Q: A tyrosine on a loop of a bacterial YdhG-like domain-containing protein sits at the centre of this nanobody's site.

The target is: MSLTTVDQYLETCPQERLPILNQVRQTIKEALPDAEECIKYGIPTYYQQQNLVHFSNAKTHLGFYPTPEGIIHFAKQFSPYKTSKGAVQFPFNQEIPYDLIREVSLWRLTEVKKGL

The starting binder is: DVQLVESGGGLVQPGGSLRLSCAASGRSLDDAPMGWFRQAPGKEREFVVAIIAYDITLDAVSLEGRFTISRDNAKNTVYLQINSLRPEDTAVYYCASAANDDVTNVRNESEYDYWGQGTLVTVSS

The predicted pose of the binder on its target:
């Protein structure tokens, strides 16, 4: 199956993971109502002028990808989580921080608009 | 003119670890999506792990996180760290690179334009 939509991506995920992944999807869509929802690199992607954020279903965590600038800007809020240059891991055995995901997503759009 | 050369394969014991290297020439790896694939005897080649922009990594969930990709831009080299080796990991491992960042799905072989010759990993039984 060629993955070209987030609906198709979610169809490849375990059924038990869908409530969390759908909530993440909805949280981002509400924060970014004008962003294009698409697939890039094989993962859900939200695009408006640039890639704003991505997420992925990993075995034990939700991958969230707010760019290196986002990782740096939100370093304090991300301190409880494992981070890398452009990624933060939200373990599925803990509550997913939907409000933080929303805040970071909104921040990304604001930053991209400033570069205009 | 783009070449990818894998190295570091060999015979290893079950439970061991191995690091494969993929050295690139003819282009910078800084922004290129890179992937590792493997082909076990008698099987189709399968996706293992990829690294993309901002060093985001995406792995095959079925491999249980035992495979980690990393990039060293100063050496224009990508690595595959394989941990907790099992006999079923015996395969030829291939490094691949996309020509540009316009990649829809890193798991698809057709997204990759340049391939190495492969390096054999044998896990003793």
């Amino acid at each position: 199956m060629s993955l070209t939509t987030v609906d198709q991506y979610l169809e490849t995920c375990p059924q038990e993971r869908l409530p969390i992944l759908n909530q993440v999807r909805q949280t981002i869509k509400e924060a970014l109502p004008d962003a294009e929802e698409c697939i890039k690199y094989g993962i859900p992607t939200y695009y408006q002028q640039q890639n704003l954020v991505h997420f992925s279903n990993a075995k034990t965590h939700l991958g969230f990808y707010p760019t290196p600038e986002g990782i740096i800007h939100f370093a304090k809020q991300f301190s409880p989580y494992k981070t890398s240059k452009g990624a933060v891991q939200f373990p599925f055995n803990q509550e997913i921080p939907y409000d933080l995901i929303r805040e970071v997503s909104l921040w990304r759009l604001t930053e991209v608009k400033k570069g205009l | 003119d783009v070449q990818l050369v894998e190295s570091g394969g060999g015979l290893v014991q079950p439970g061991g670890s191995l690091r494969l290297s993929c050295a690139a020439s003819g282009r910078s790896l800084d922004d290129a999506p890179m992937g590792w694939f493997r082909q076990a005897p008698g099987k189709e080649r399968e996706f293992v792990v990829a690294i993309i922009a901002y060093d985001i990594t995406l792995d095959a969930v079925s491999l249980e996180g035992r495979f980690t990709i990393s990039r060293d831009n100063a050496k224009n080299t990508v690595y595959l760290q394989i941990n907790s080796l099992r006999p079923e990991d015996t395969a030829v491992y291939y490094c691949a690179s996309a020509a540009n960042d316009d990649v829809t799905n890193v798991r698809n072989e057709s997204e990759y334009d340049y391939w190495g010759q492969g390096t054999l990993v044998t896990v003793s039984s």

How do they meet?

A: All structures and outcomes here are computed, so experiments might disagree. Numbering runs sequentially along each chain. The binder's Ile52 and Leu58 in CDR2, and Asp101 and Val106 in CDR3, surround target Tyr41. Binder Val103 and Thr104 hydrogen-bond to that loop, backbone to backbone.

Q: Does the binder hold more tightly with Ile52→Phe, Asp101→Glu and Arg107→Ala?

A: No, predicted binding is weaker. Ile52 and Asp101 both lie against target Tyr41, where larger replacements may fit poorly, but no reliable pose emerges.

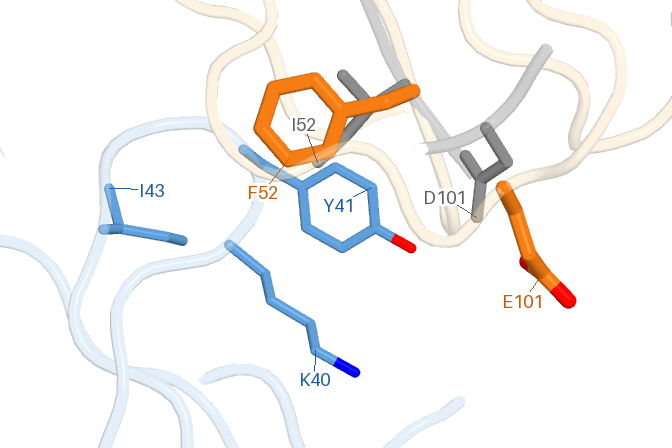
Asp101→Glu and Ile52→Phe near target Lys40 and Tyr41, with old side chains gray, new ones orange and target residues blue. The close-ups each come from a single predicted structure, whose polar contacts are dashed; some don't hold up in repeat predictions, and the text doesn't count them.

Q: Does it bind better with Leu58→Asp and Asp102→Glu?

A: No, it is predicted to be far worse, with no settled pose. Leu58 covers target Tyr41 and Ile43, a greasy patch probably unsuited to a charge, while Asp102 only grazes target Lys40.

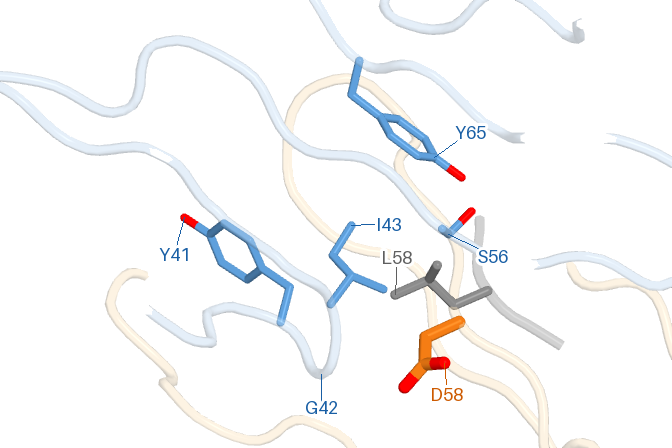
Leu58→Asp beside target Tyr41 and Ile43.

Q: Would Leu58→Phe and Val103→Ile strengthen binding?

A: No, it is expected to weaken. Both stay hydrophobic but add bulk near target Tyr41, so shape may matter, though the new placement is uncertain.

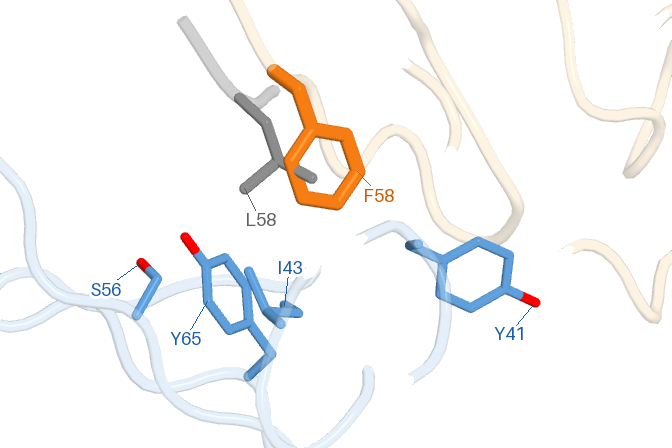
Leu58→Phe beside target Tyr41, Ile43 and Tyr65.

Q: Is binding tighter with Asp55→Ser and Val103→Leu?

A: No, it is modelled as far weaker. Asp55 hardly reaches target Lys85, and Val103 bonds through backbone atoms that leucine shares. With no dependable new pose, the contacts leave this unexplained.

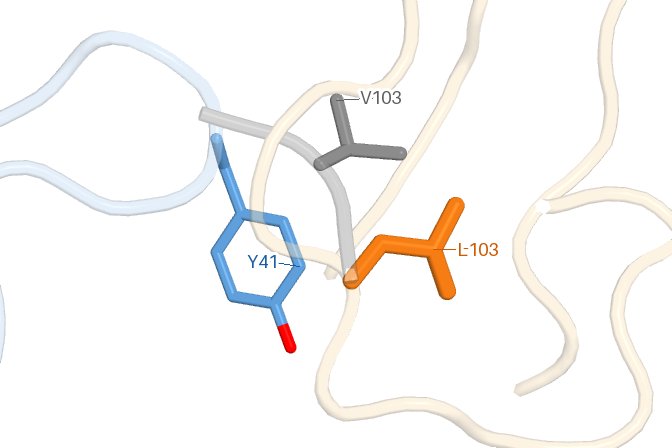
Val103→Leu beside target Tyr41.

Q: Does a design with Leu58→Tyr, Val103→Pro and Asn105→Gln bind better?

A: No, the prediction is far worse, and its pose is unresolved. Proline restricts the backbone and lacks an amide hydrogen, which could upset CDR3's pairing with target Tyr41, though the other changes may contribute.

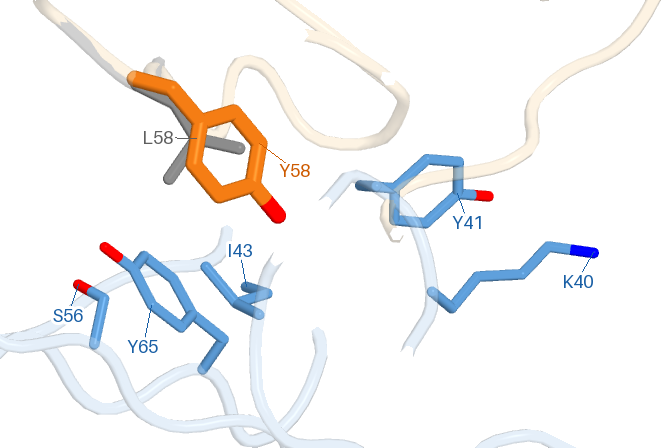
Leu58→Tyr, laid onto the earlier design's pose, near target Tyr41 and Ile43.

Q: If the binder carried Asp55→Gln and Thr104→Phe, would binding strengthen?

A: No, predicted binding weakens sharply. Thr104 pairs with the backbone of target Tyr41 and Gly42. A large ring might disturb that, but there is no trustworthy pose to check.

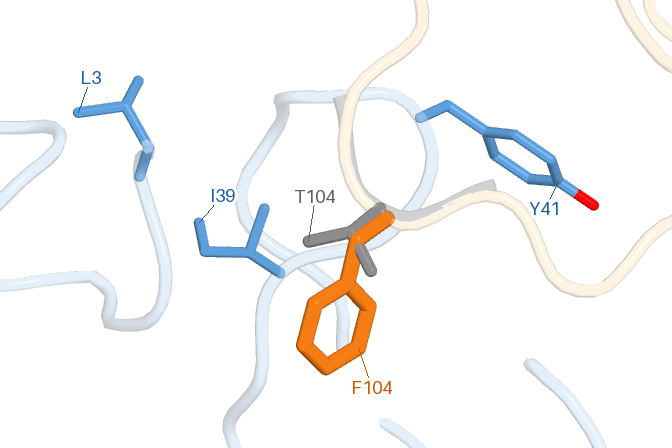
Thr104→Phe near target Leu3, Ile39 and Tyr41.

Q: Do Thr104→Gln and Arg107→Tyr tighten binding?

A: No, computed binding is essentially unchanged. Gln104 keeps the backbone pairing and adds a hydrogen bond to target Ile39's backbone, while Tyr107 settles against target Gly42. Binder Tyr54, Leu58 and Asp101 lose contacts, perhaps cancelling those gains. The start remains the working design.

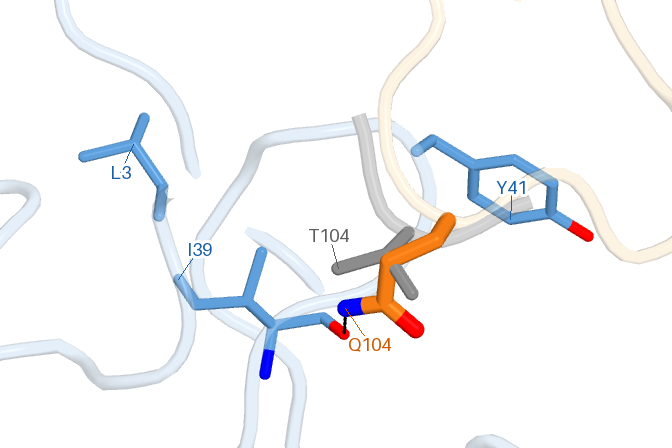
Thr104→Gln near target Ile39 and Tyr41.

Q: Is binding better with Tyr54→Glu, Asp101→Lys and Asn105→Arg?

A: No, it is predicted to be far worse, without a clear pose. Plausible costs include removing the ring that rests on target Thr67 and Pro68, and placing positive charge near target Lys40.

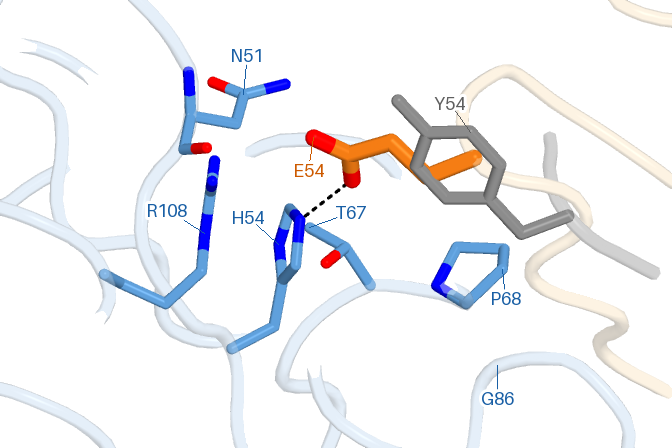
Tyr54→Glu near target Thr67 and Pro68.

Q: Would Leu58→Phe with Asn105→Asp make binding stronger?

A: No, the model has it weakening and cannot place the binder reliably. Asn105 lies against target Gly42, where a charge may be unwelcome. Both designs containing Phe58 lose ground, but neither isolates it.

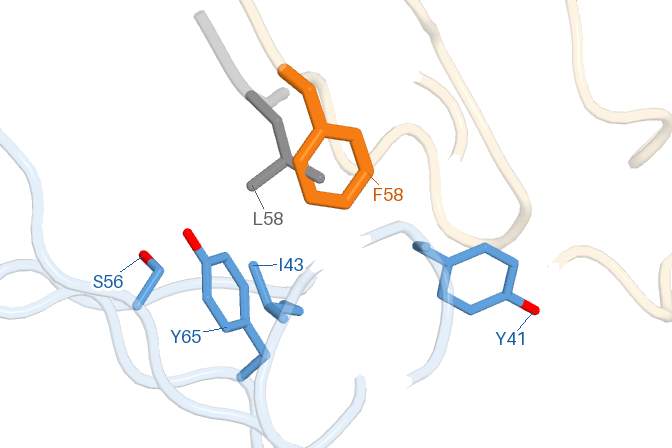
Leu58→Phe near target Tyr41 and Ile43.

Q: Does the binder grip more tightly with Leu58→Gln, Thr104→Trp and Asn105→His?

A: No, weaker binding is expected. A polar group replaces the leucine on target Tyr41 and Ile43, and CDR3 gains bulk near target Gly42. Either could hurt, but the new contacts are uncertain.

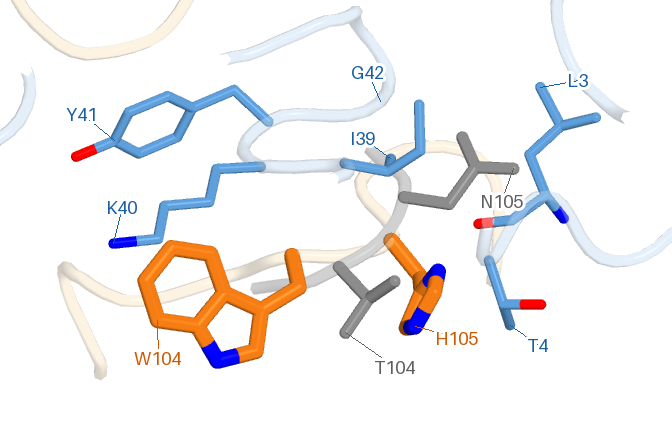
Thr104→Trp and Asn105→His near target Ile39, Tyr41 and Gly42.

Q: Does it bind better with Ala32→Ile alone?

A: Yes, predicted binding improves, and this becomes the working design. Neither side chain at this CDR1 position steadily touches the target. Binder Ile56 gains contact with target Gly86, suggesting an indirect effect through loop positioning.

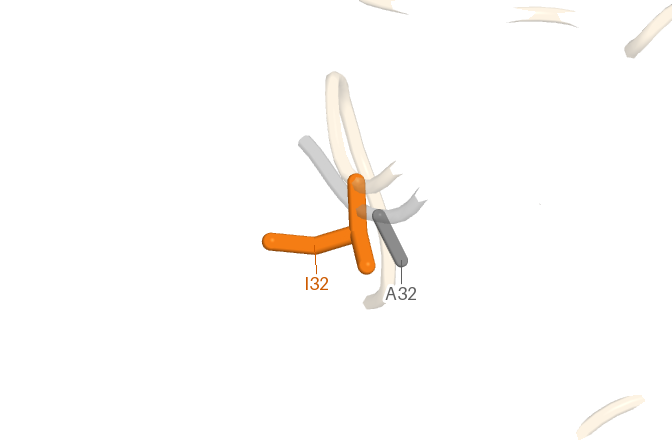
Ala32→Ile, with no target residue close enough to draw.

Q: Would adding Ala53→Lys and Tyr54→Trp strengthen binding?

A: Yes, it is modelled as stronger, and both changes carry forward. Lys53 leans on target Tyr41, which alanine only brushes. Trp54 keeps target Thr67 and Pro68 and reaches Lys85 and Gly86, although binder Ile56 lets go of Gly86. The broader coverage may explain the gain.

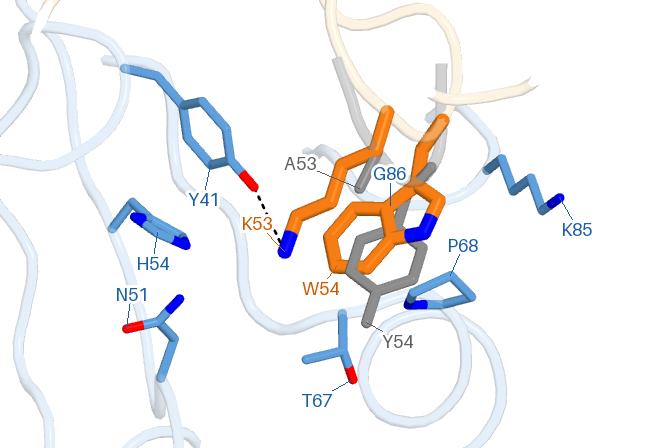
Tyr54→Trp and Ala53→Lys near target Tyr41, Pro68 and Lys85.

Q: Is binding tighter with Pro33→Glu, Leu58→Ser and Asn105→Arg?

A: No, computed binding is far weaker, with no credible pose. Serine probably cannot replace leucine's cover of target Tyr41 and Ile43. Pro33 scarcely meets the target, but losing it might loosen CDR1.

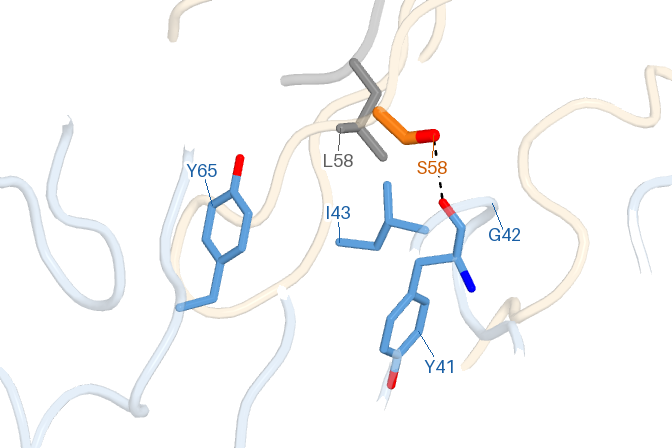
Leu58→Ser beside target Tyr41 and Ile43.

Q: Do Ile52→Val, Trp54→Tyr and Arg107→Ala improve binding?

A: Yes, the prediction is better, and all three enter the working design. Val52 still meets target Tyr41, Ala107 has no steady contact, and binder Asp101 regains a backbone hydrogen bond to target Lys40. Yet Tyr54 gives up target Lys85 and Gly86, and binder Lys53 leaves Tyr41, so contacts explain this only partly.

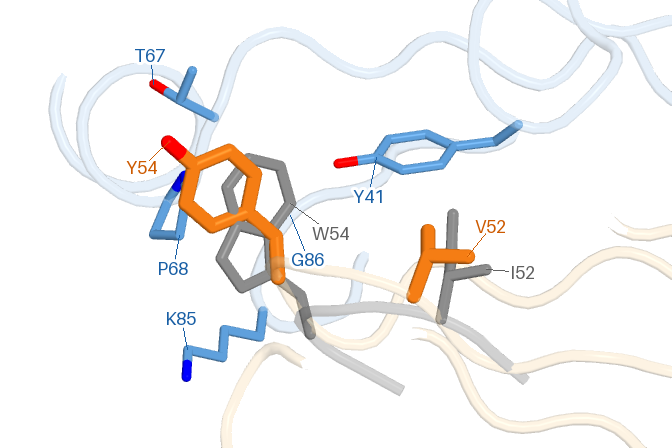
Trp54→Tyr and Ile52→Val near target Tyr41, Thr67 and Pro68.

Q: With Val52→Leu and Val106→Ala, would binding get stronger?

A: No, it is predicted to weaken greatly. Both positions still touch target Tyr41, Ala106 adds a backbone hydrogen bond to it, and binder Val103 now rests against it too. These contacts do not account for the drop.

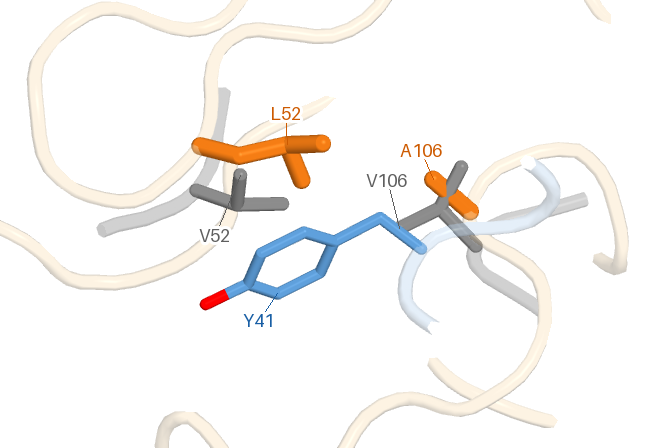
Val106→Ala and Val52→Leu around target Tyr41.

Q: Does a design with Leu58→Ile and Val103→Ile bind more tightly?

A: No, modelled binding is weaker. Ile103 adds packing against target Tyr41, but Ile58 only skims Tyr41 and Ile43. Branching nearer the backbone, isoleucine seems unable to fill leucine's place.

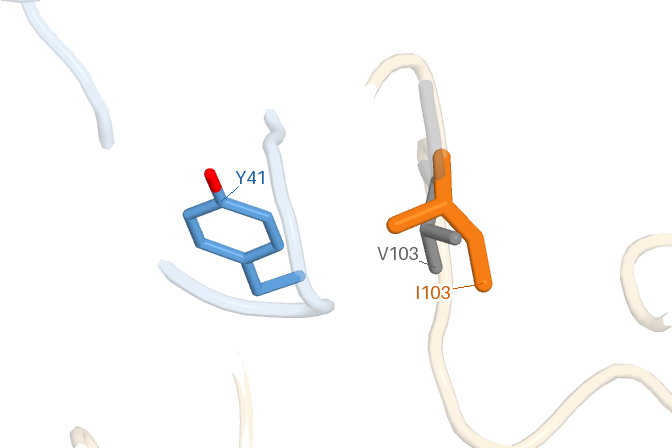
Val103→Ile beside target Tyr41.

Q: Is it better with Tyr54→Pro and Asp101→Arg?

A: No, predicted binding is far worse, and no firm pose appears. In the working design, Asp101 forms a salt bridge with target Lys40, which arginine would likely repel. Proline also removes the aromatic cover on target Thr67 and Pro68.

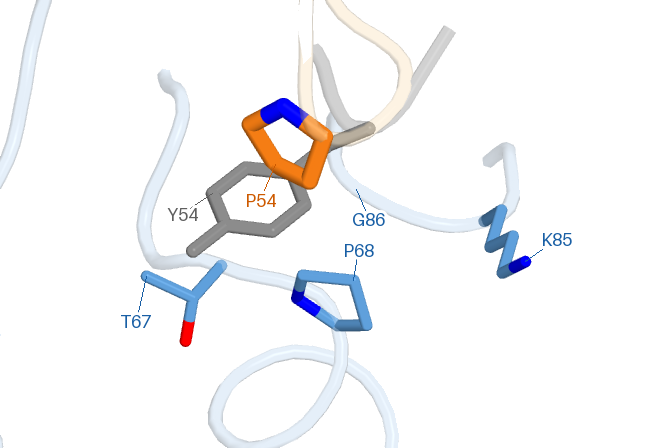
Tyr54→Pro near target Thr67 and Pro68.

Q: Would Asp101→Asn alone strengthen binding?

A: No, it is expected to weaken. Asn101 still hydrogen-bonds to target Tyr41 but loses its packing there, along with the salt bridge and backbone bond to target Lys40. Binder Asp102 takes over the bridge without making up the loss, suggesting that the charge's position matters.

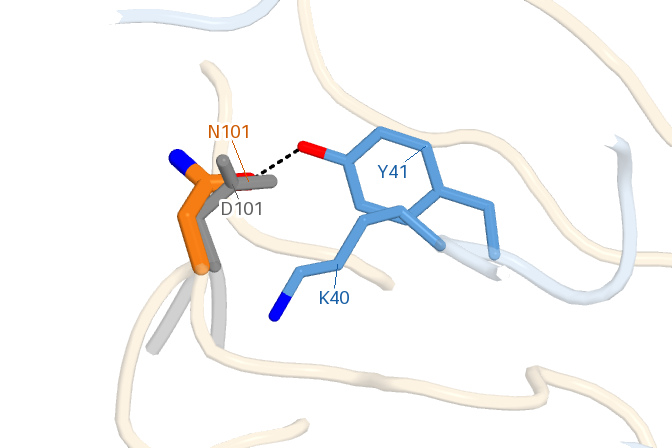
Asp101→Asn beside target Lys40 and Tyr41.

Q: Which design comes out best overall?

A: The one carrying Ala32→Ile, Ile52→Val, Ala53→Lys and Arg107→Ala. It is predicted to bind far better than the start, with a confidently modelled interface.

Its sequence is: DVQLVESGGGLVQPGGSLRLSCAASGRSLDDIPMGWFRQAPGKEREFVVAIVKYDITLDAVSLEGRFTISRDNAKNTVYLQINSLRPEDTAVYYCASAANDDVTNVANESEYDYWGQGTLVTVSS

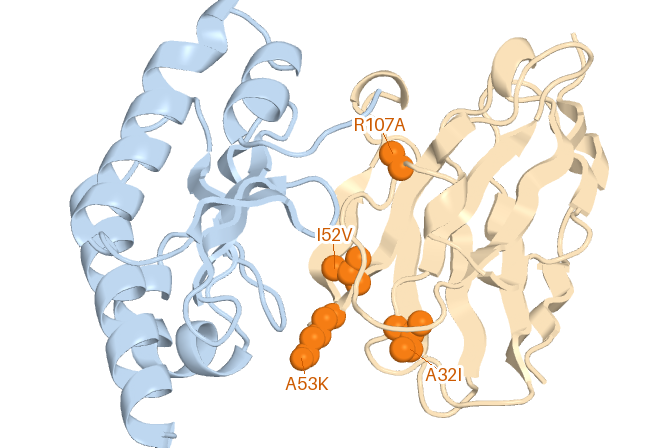
The whole final complex, with the target pale blue, the binder pale orange and side chains that differ from the start as orange spheres.

Q: What does this target want from a binder?

A: The predictions favor modest hydrophobic side chains around target Tyr41, supplied here by binder Val52, Leu58 and Val106. They favor aspartate at binder position 101, linking target Lys40 and Tyr41, and a CDR3 backbone that pairs with that loop through positions 103 and 104. An aromatic ring at binder position 54 covers target Thr67 and Pro68, while binder Ile56 meets target Tyr65. Away from the interface, isoleucine is preferred to alanine at binder position 32.

They argue against removing the charge at 101. Every design replacing Leu58 or Val103 also fares worse, though always with other changes present. Extra contacts alone are a poor guide, since a design can add them and still be predicted to bind much more weakly.